Q: An arginine on one of the target's strands lies among side chains from every helix of the starting binder. What are these two proteins?

A: The target is a PepSY domain-containing protein from Leeuwenhoekiella, possibly just one domain of it, and the partner is a 65-residue minibinder. Every structure and binding effect here is computed, not measured.

Q: These are the sequences.

Target: MKYPILALFITLSCLAHAQNLKQEFEQGIEAKGMPEAAITYLQSLEGTKKRLQYYREQDGERQSFEAKFKLNGEKYSVEFDQTGMLEDIEIIRTQKEMGATLTAVKNYLETSFERHRIEKIQAHYEPKTVFNTANPGIPDAWELIVATKNTENKLERFEMTFDADGNFLKSRKIVRRSYEFLLF

Starting binder: MKTLEEIITDLVFNPLDLVVDVSGLSEEEKAYLREFLREQIEHDNFDEEEPGWRQIYEALLRELE

Modelled complex:
Amino acid sequence: MKYPILALFITLSCLAHAQNLKQEFEQGIEAKGMPEAAITYLQSLEGTKKRLQYYREQDGERQSFEAKFKLNGEKYSVEFDQTGMLEDIEIIRTQKEMGATLTAVKNYLETSFERHRIEKIQAHYEPKTVFNTANPGIPDAWELIVATKNTENKLERFEMTFDADGNFLKSRKIVRRSYEFLLF
Amino acid sequence: MKTLEEIITDLVFNPLDLVVDVSGLSEEEKAYLREFLREQIEHDNFDEEEPGWRQIYEALLRELE
């Protein structure tokens, strides 16, 4: 069965619902492919960055650049716009590190979904909060990847945003392309 | 025999009851499963009420590698 019409339909549906869907593509690049301003910012961070990797990203219609690295035992994702201006910093956290805020998040998930599981937690920081800091404080928001089981018993994943206190703000359904489109 | 989607769903929601036979998965499907397991282990988002889940993920990853 050929799926050119189905693929077009899915693509059009994703475009029509861009606010509620996340499509991500990352391409690893060398440092020379990064905007100069982004490299300057990264060099201003104190400490040794381990496993430093750079990416060019497409997220919907936006293009951006990202650096991922470990710094002072923490896993950072630093995103820049196409000119190299800092857009956000995200640090991977565990449920234990999220602390008391996790209770509010779990209450929302338990009342909203029959089955759910938190797959990823990131402390999210905007530039005005954490510019040039290696030890960010209270995050501006929490970004989670949450798996759910819908009424058809099918796995669905969402990127969910909660405020600093764990109150739900928004979600976007994740359309993962690595399995269906890259596994040939 | 379970599909890749069924295996991942079990890993996400019921790994303690999981009996996994990966011999039916293609090499591409095994590669996807390895990447999934590596990401979950690296994120370290196992609930304190989920004892043994990390170890199950780690054991399956070792079997696939």

Where is that arginine?

A: It is the target's R117. In what follows, residues numbered up to 65 are the binder's, and higher ones are the target's.

Q: Round one makes T9S and H43A. T9, in helix 1, grazes K149 and L155. H43, in helix 2, rests on I92 and K120 and hydrogen-bonds to the E119 backbone. What happens?

A: The pair is expected to help and becomes the running best. S9 hydrogen-bonds to K149 and lies against L155, while A43 keeps only K120. Smaller side chains may let the helices settle better, though neither mutation can be credited alone.

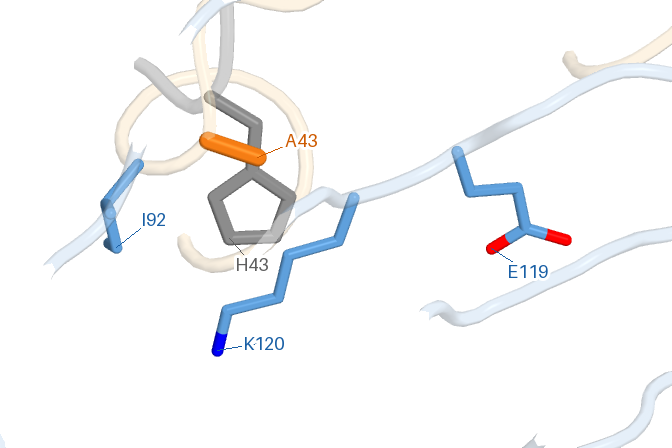
H43A beside I92, E119 and K120, with the old side chain gray, the new one orange and target residues blue. Here and below, any dashes link polar atoms that lie close in one sampled model; a bond that most other predictions lack is treated as absent in the text.

Q: Round two adds F13W and V20I. F13, in helix 1, sits against R115, H116, R117, A147, T148 and K149. V20, in a loop, has no lasting target contact.

A: These are expected to help, and both join the running best. W13 covers much the same patch, trading R117 for L155, although S9 loses its hydrogen bond. I20 still makes no steady contact, so the likelier cause is the larger ring spreading over the long side chains there.

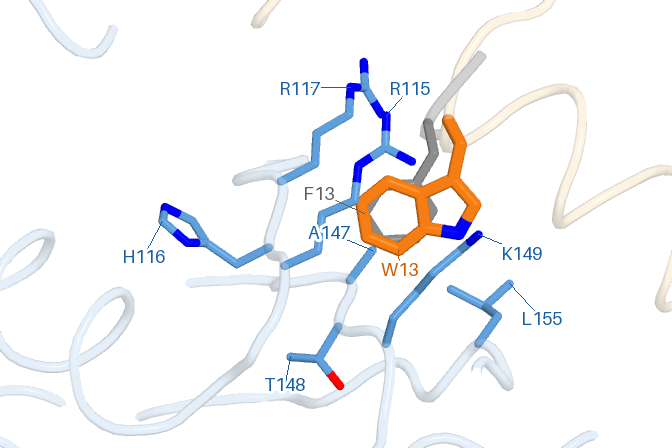
F13W among R115, H116, R117, A147, T148, K149 and L155.

Q: Round three tries S9M, E28I and A43E. S9 touches L155, E28 in helix 2 brushes Y179, and A43 touches K120.

A: The set is expected to hurt badly and is dropped. M9 stays on L155, I28 meets L182 and L183, and E43 forms a salt bridge with K120. But the binder shifts, and its L4 and E5 lose R176. The extra bulk may not fit the earlier seating.

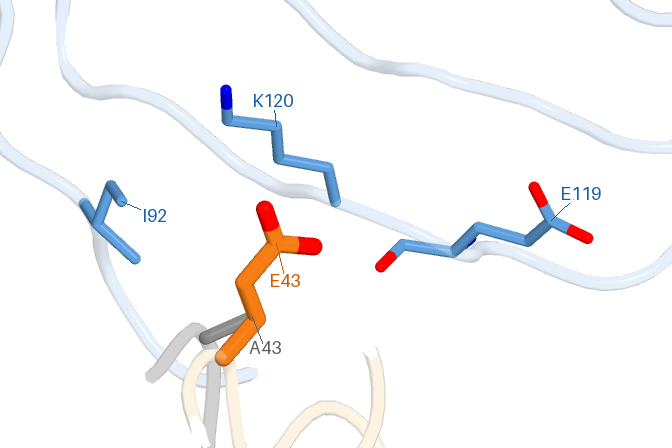
A43E near I92, E119 and K120.

Q: What about D47G and R62K in round four? D47, in a loop, skims Q95, and R62, in helix 3, has no steady partner on the target.

A: Predicted binding is essentially unchanged, so the running best stands. Neither new residue holds a target contact, and the old ones probably contribute little.

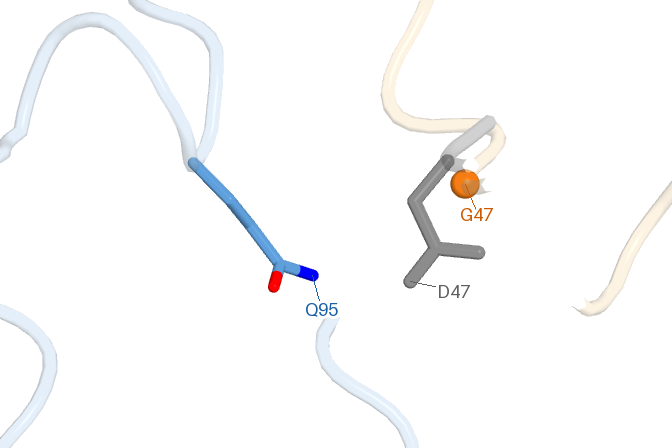
D47G near Q95.

Q: Round five brings L4I, S9T and A43R. L4, in helix 1, leans on R176, S9 on L155 and A43 on K120.

A: Together they are expected to hurt greatly, and none stays. The binder moves, I4 loses R176, and T9 only grazes L155. R43 pairs with E119 but sits near the positive K120 and R157, where repulsion may offset that gain.

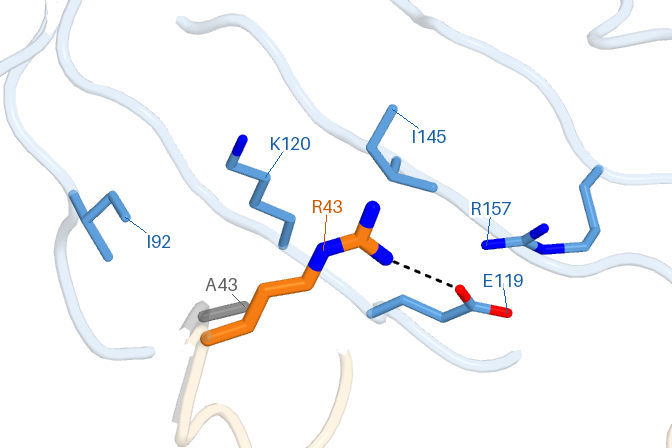
A43R among I92, E119, K120, I145 and R157.

Q: Round six is E5Y with Q40H. E5, in helix 1, forms a salt bridge with R176. Q40, in helix 2, hydrogen-bonds to R117 and E119.

A: This is expected to hurt, so it is set aside. Y5 turns to L155, bonding to its backbone, and H40 keeps E119 but loses R117. Giving up polar links to those arginines plausibly costs more than the new contacts return.

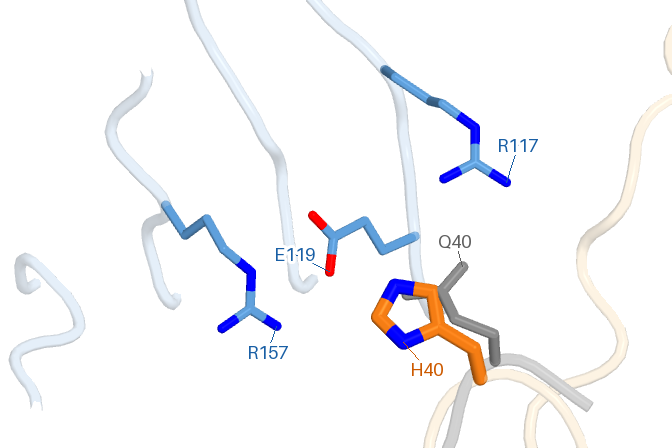
Q40H beside R117, E119 and R157.

Q: In round seven come F36I and W53Y. F36, in helix 2, lies on R157, and W53, in helix 3, on R117.

A: They are expected to hurt severely and are not kept. Both new side chains only brush their arginines, and E5 loses R176. Aromatic rings stack well on arginine, so thinning that cover may be the cost, though the two mutations' shares are unknown.

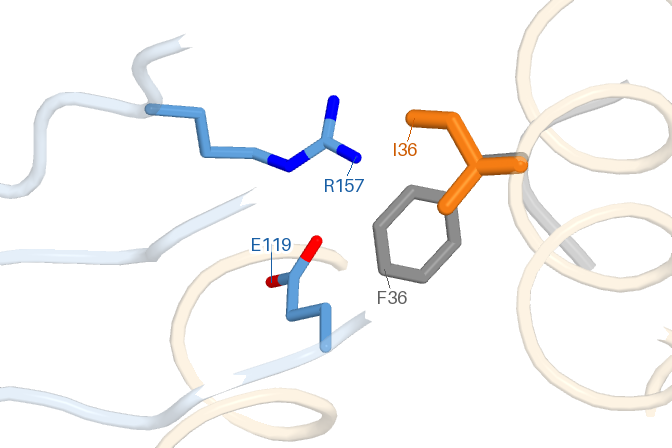
F36I near E119 and R157.

Q: Round eight changes helix 2 with E28D, Y32L and A43G. E28 skims Y179, Y32 rests on R176, and A43 on K120.

A: The trio is rejected, as it is expected to hurt a great deal. The binder repositions: D28 brushes L182, L32 moves to S178 and L182, and G43 bonds to K120 through its backbone. L4, E5 and position 32 all lose R176, a likely reason, and glycine may also loosen the helix.

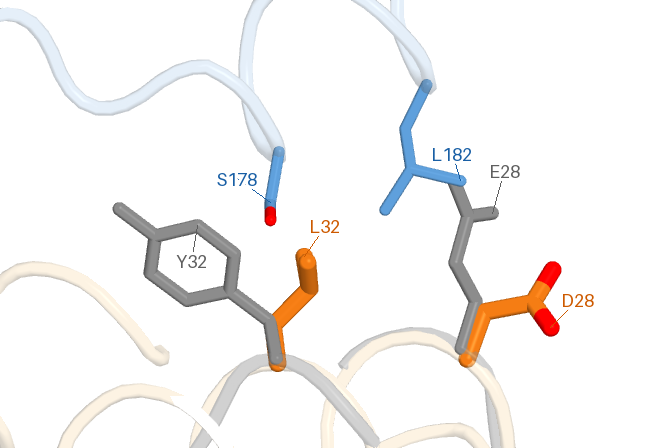
Y32L and E28D near S178 and L182, with the old binder laid onto the new pose.

Q: Round nine pairs S9D with Y32F. S9 is against L155 and Y32 against R176. How does that fare?

A: It is expected to hurt, leaving the running best in place. D9 trades L155 for a salt bridge with K149. F32 stays on R176, but E5 loses its bridge there. The new charge pair seemingly fails to cover those losses.

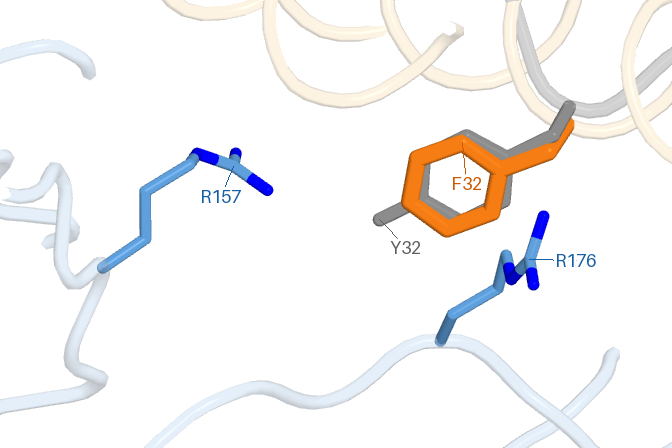
Y32F beside R157 and R176.

Q: Round ten makes E42L and N45D. E42, in helix 2, touches I92 and bonds to K75 through its backbone. N45, in the following loop, lies on E119 and hydrogen-bonds to the I118 backbone.

A: These are expected to hurt sharply, and both are discarded. L42 keeps the old contacts, while D45 moves to T94 and Q95. The negative E119 may repel aspartate, costing the backbone bond to I118.

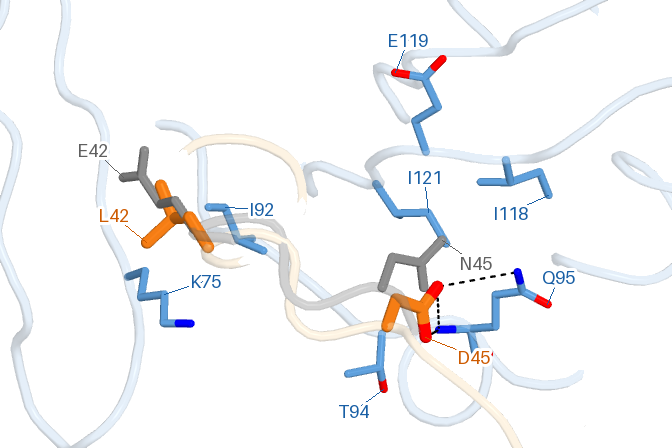
N45D and E42L among K75, I92, T94, Q95, I118 and E119.

Q: Round eleven has I8K, E28I and N45H. I8, in helix 1, grazes L155 and R157, E28 grazes Y179, and N45 holds I118 and E119.

A: The combination is expected to hurt considerably and is dropped. K8 lies on L155, I28 skims L183, and H45 stays on E119 but bonds to R117 instead of I118. Losing that backbone bond may matter, as may adding lysine to a positive area.

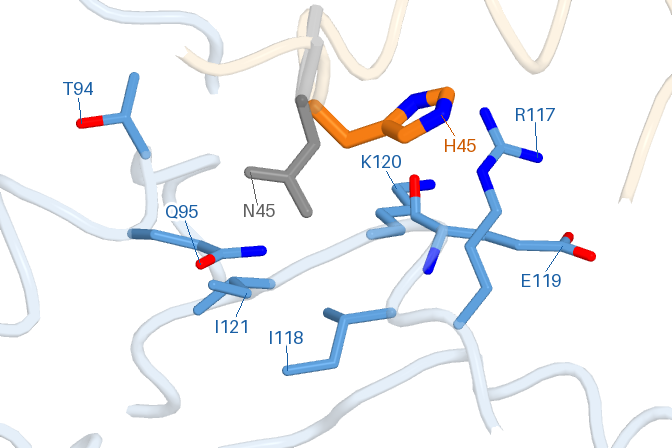
N45H near Q95, R117, I118, E119 and K120.

Q: And V12E with Q40N in round twelve? V12, in helix 1, touches L155, and Q40 links R117 and E119.

A: They are expected to hurt heavily, so neither is kept. No reliable placement of the binder emerges, leaving no contacts to interpret. A charge beside leucine, or an amide too short to reach its partners, could be responsible.

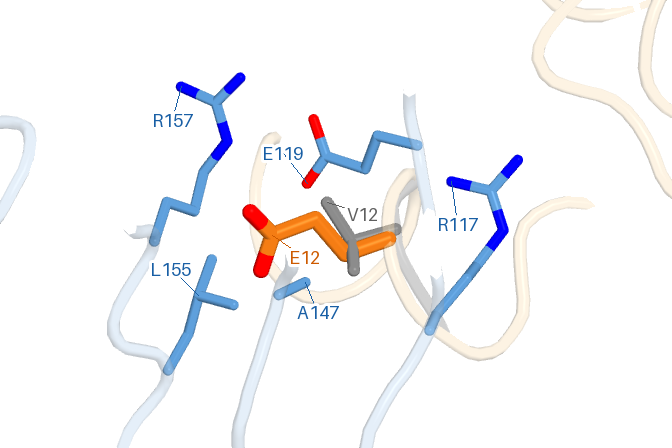
V12E near R117, E119, A147, L155 and R157, with the variant laid onto the earlier design's pose.

Q: Round thirteen tries E28D, E29R and E50A. In helix 2, E28 brushes Y179 and E29 brushes R176. E50, in a loop, forms a salt bridge with R117.

A: This set is expected to hurt and is not carried forward. D28 and A50 have no steady contacts, and R29 only skims F184. The binder's Y57 gains a hydrogen bond to R117, but shedding negative charge near the arginines probably outweighs it.

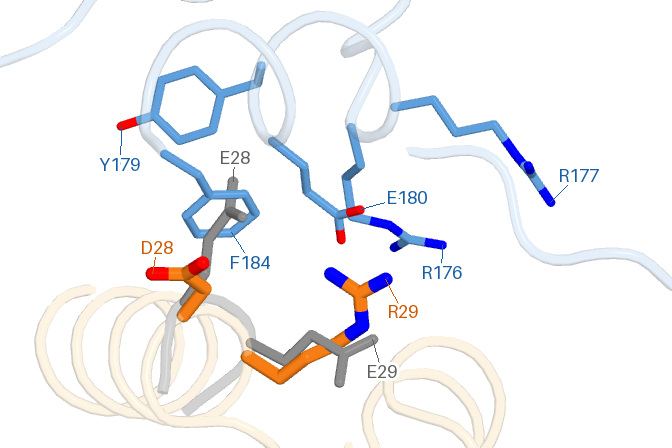
E28D and E29R near R176, R177, Y179, E180 and F184.

Q: Round fourteen combines S9K and F36L. S9 rests on L155 and F36 on R157.

A: The running best holds, since the pair is expected to hurt. K9 keeps L155, but L36 hardly reaches R157, and E5 loses R176. As with I36, the missing ring is a plausible cause.

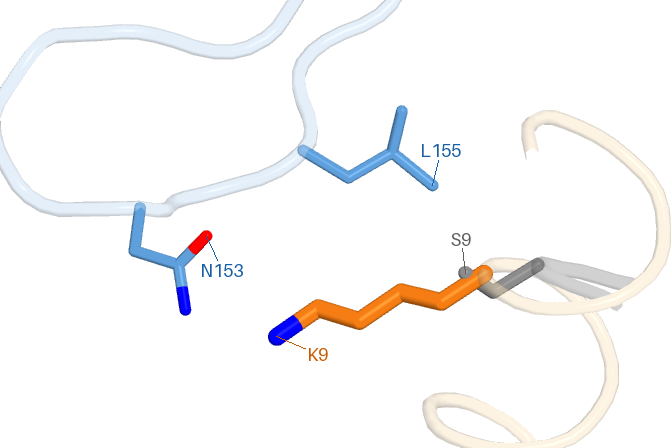
S9K beside N153 and L155.

Q: Round fifteen makes L18S, D47G and W53Y. L18, in a loop, has no lasting target contact, D47 skims Q95, and W53 lies on R117.

A: These are expected to help, giving a new running best. S18 and G47 make no steady contacts, while Y53 stays on R117. That arginine gains hydrogen bonds from the V12 backbone and Y57, and closer contact with E50. The smaller ring may make room for them, though nothing isolates it. W53Y also appears in round seven, which suggests that the loss there involves F36I.

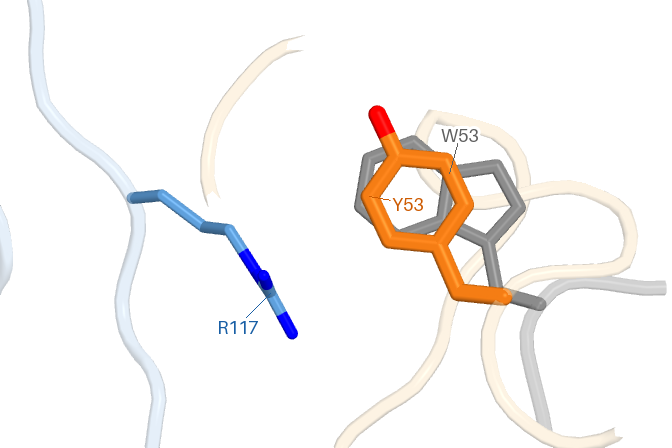
W53Y against R117.

Q: Which design is best overall?

A: That one, carrying T9S, F13W, L18S, V20I, H43A, D47G and W53Y. It is predicted to bind far better than the start, with a confidently modelled interface.

Final binder: MKTLEEIISDLVWNPLDSVIDVSGLSEEEKAYLREFLREQIEADNFGEEEPGYRQIYEALLRELE

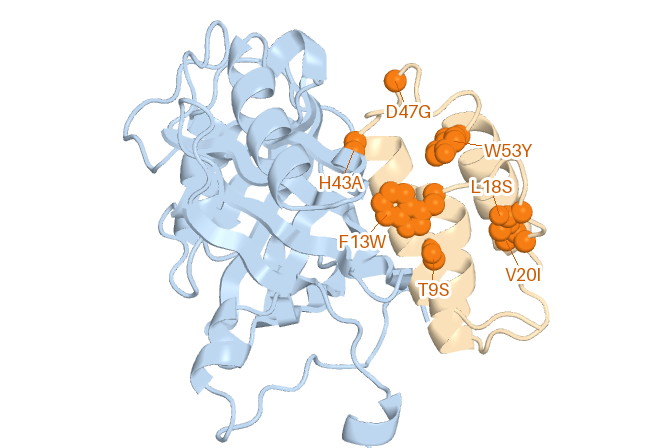
The final complex, with the target pale blue, the binder pale orange and side chains that differ from the start as orange spheres.

Q: What does this target want from a binder?

A: The predictions favor surrounding the target's R117 with an aromatic ring at binder position 53, glutamate at 50, and hydrogen bonds from Q40, Y57 and the V12 backbone. They favor tryptophan at 13 for the patch around R115 and K149, and small side chains, S9 and V12, against L155. The other arginines suit flat or greasy cover: F36 on R157, and Y32 and L4 on R176, which also pairs with E28 in the final model. N45 supplies a bond to the I118 backbone, E42 bonds through its own backbone to K75, and alanine suits 43, beside K120.

They disfavor long or charged side chains at 9 and 43, glycine at 43, aliphatic replacements for the rings at 32 and 36, substitutes for Q40 or N45, and removing acids near the arginines. Because mutations come in groups, each preference is an inference, and a new salt bridge does not by itself improve predicted binding.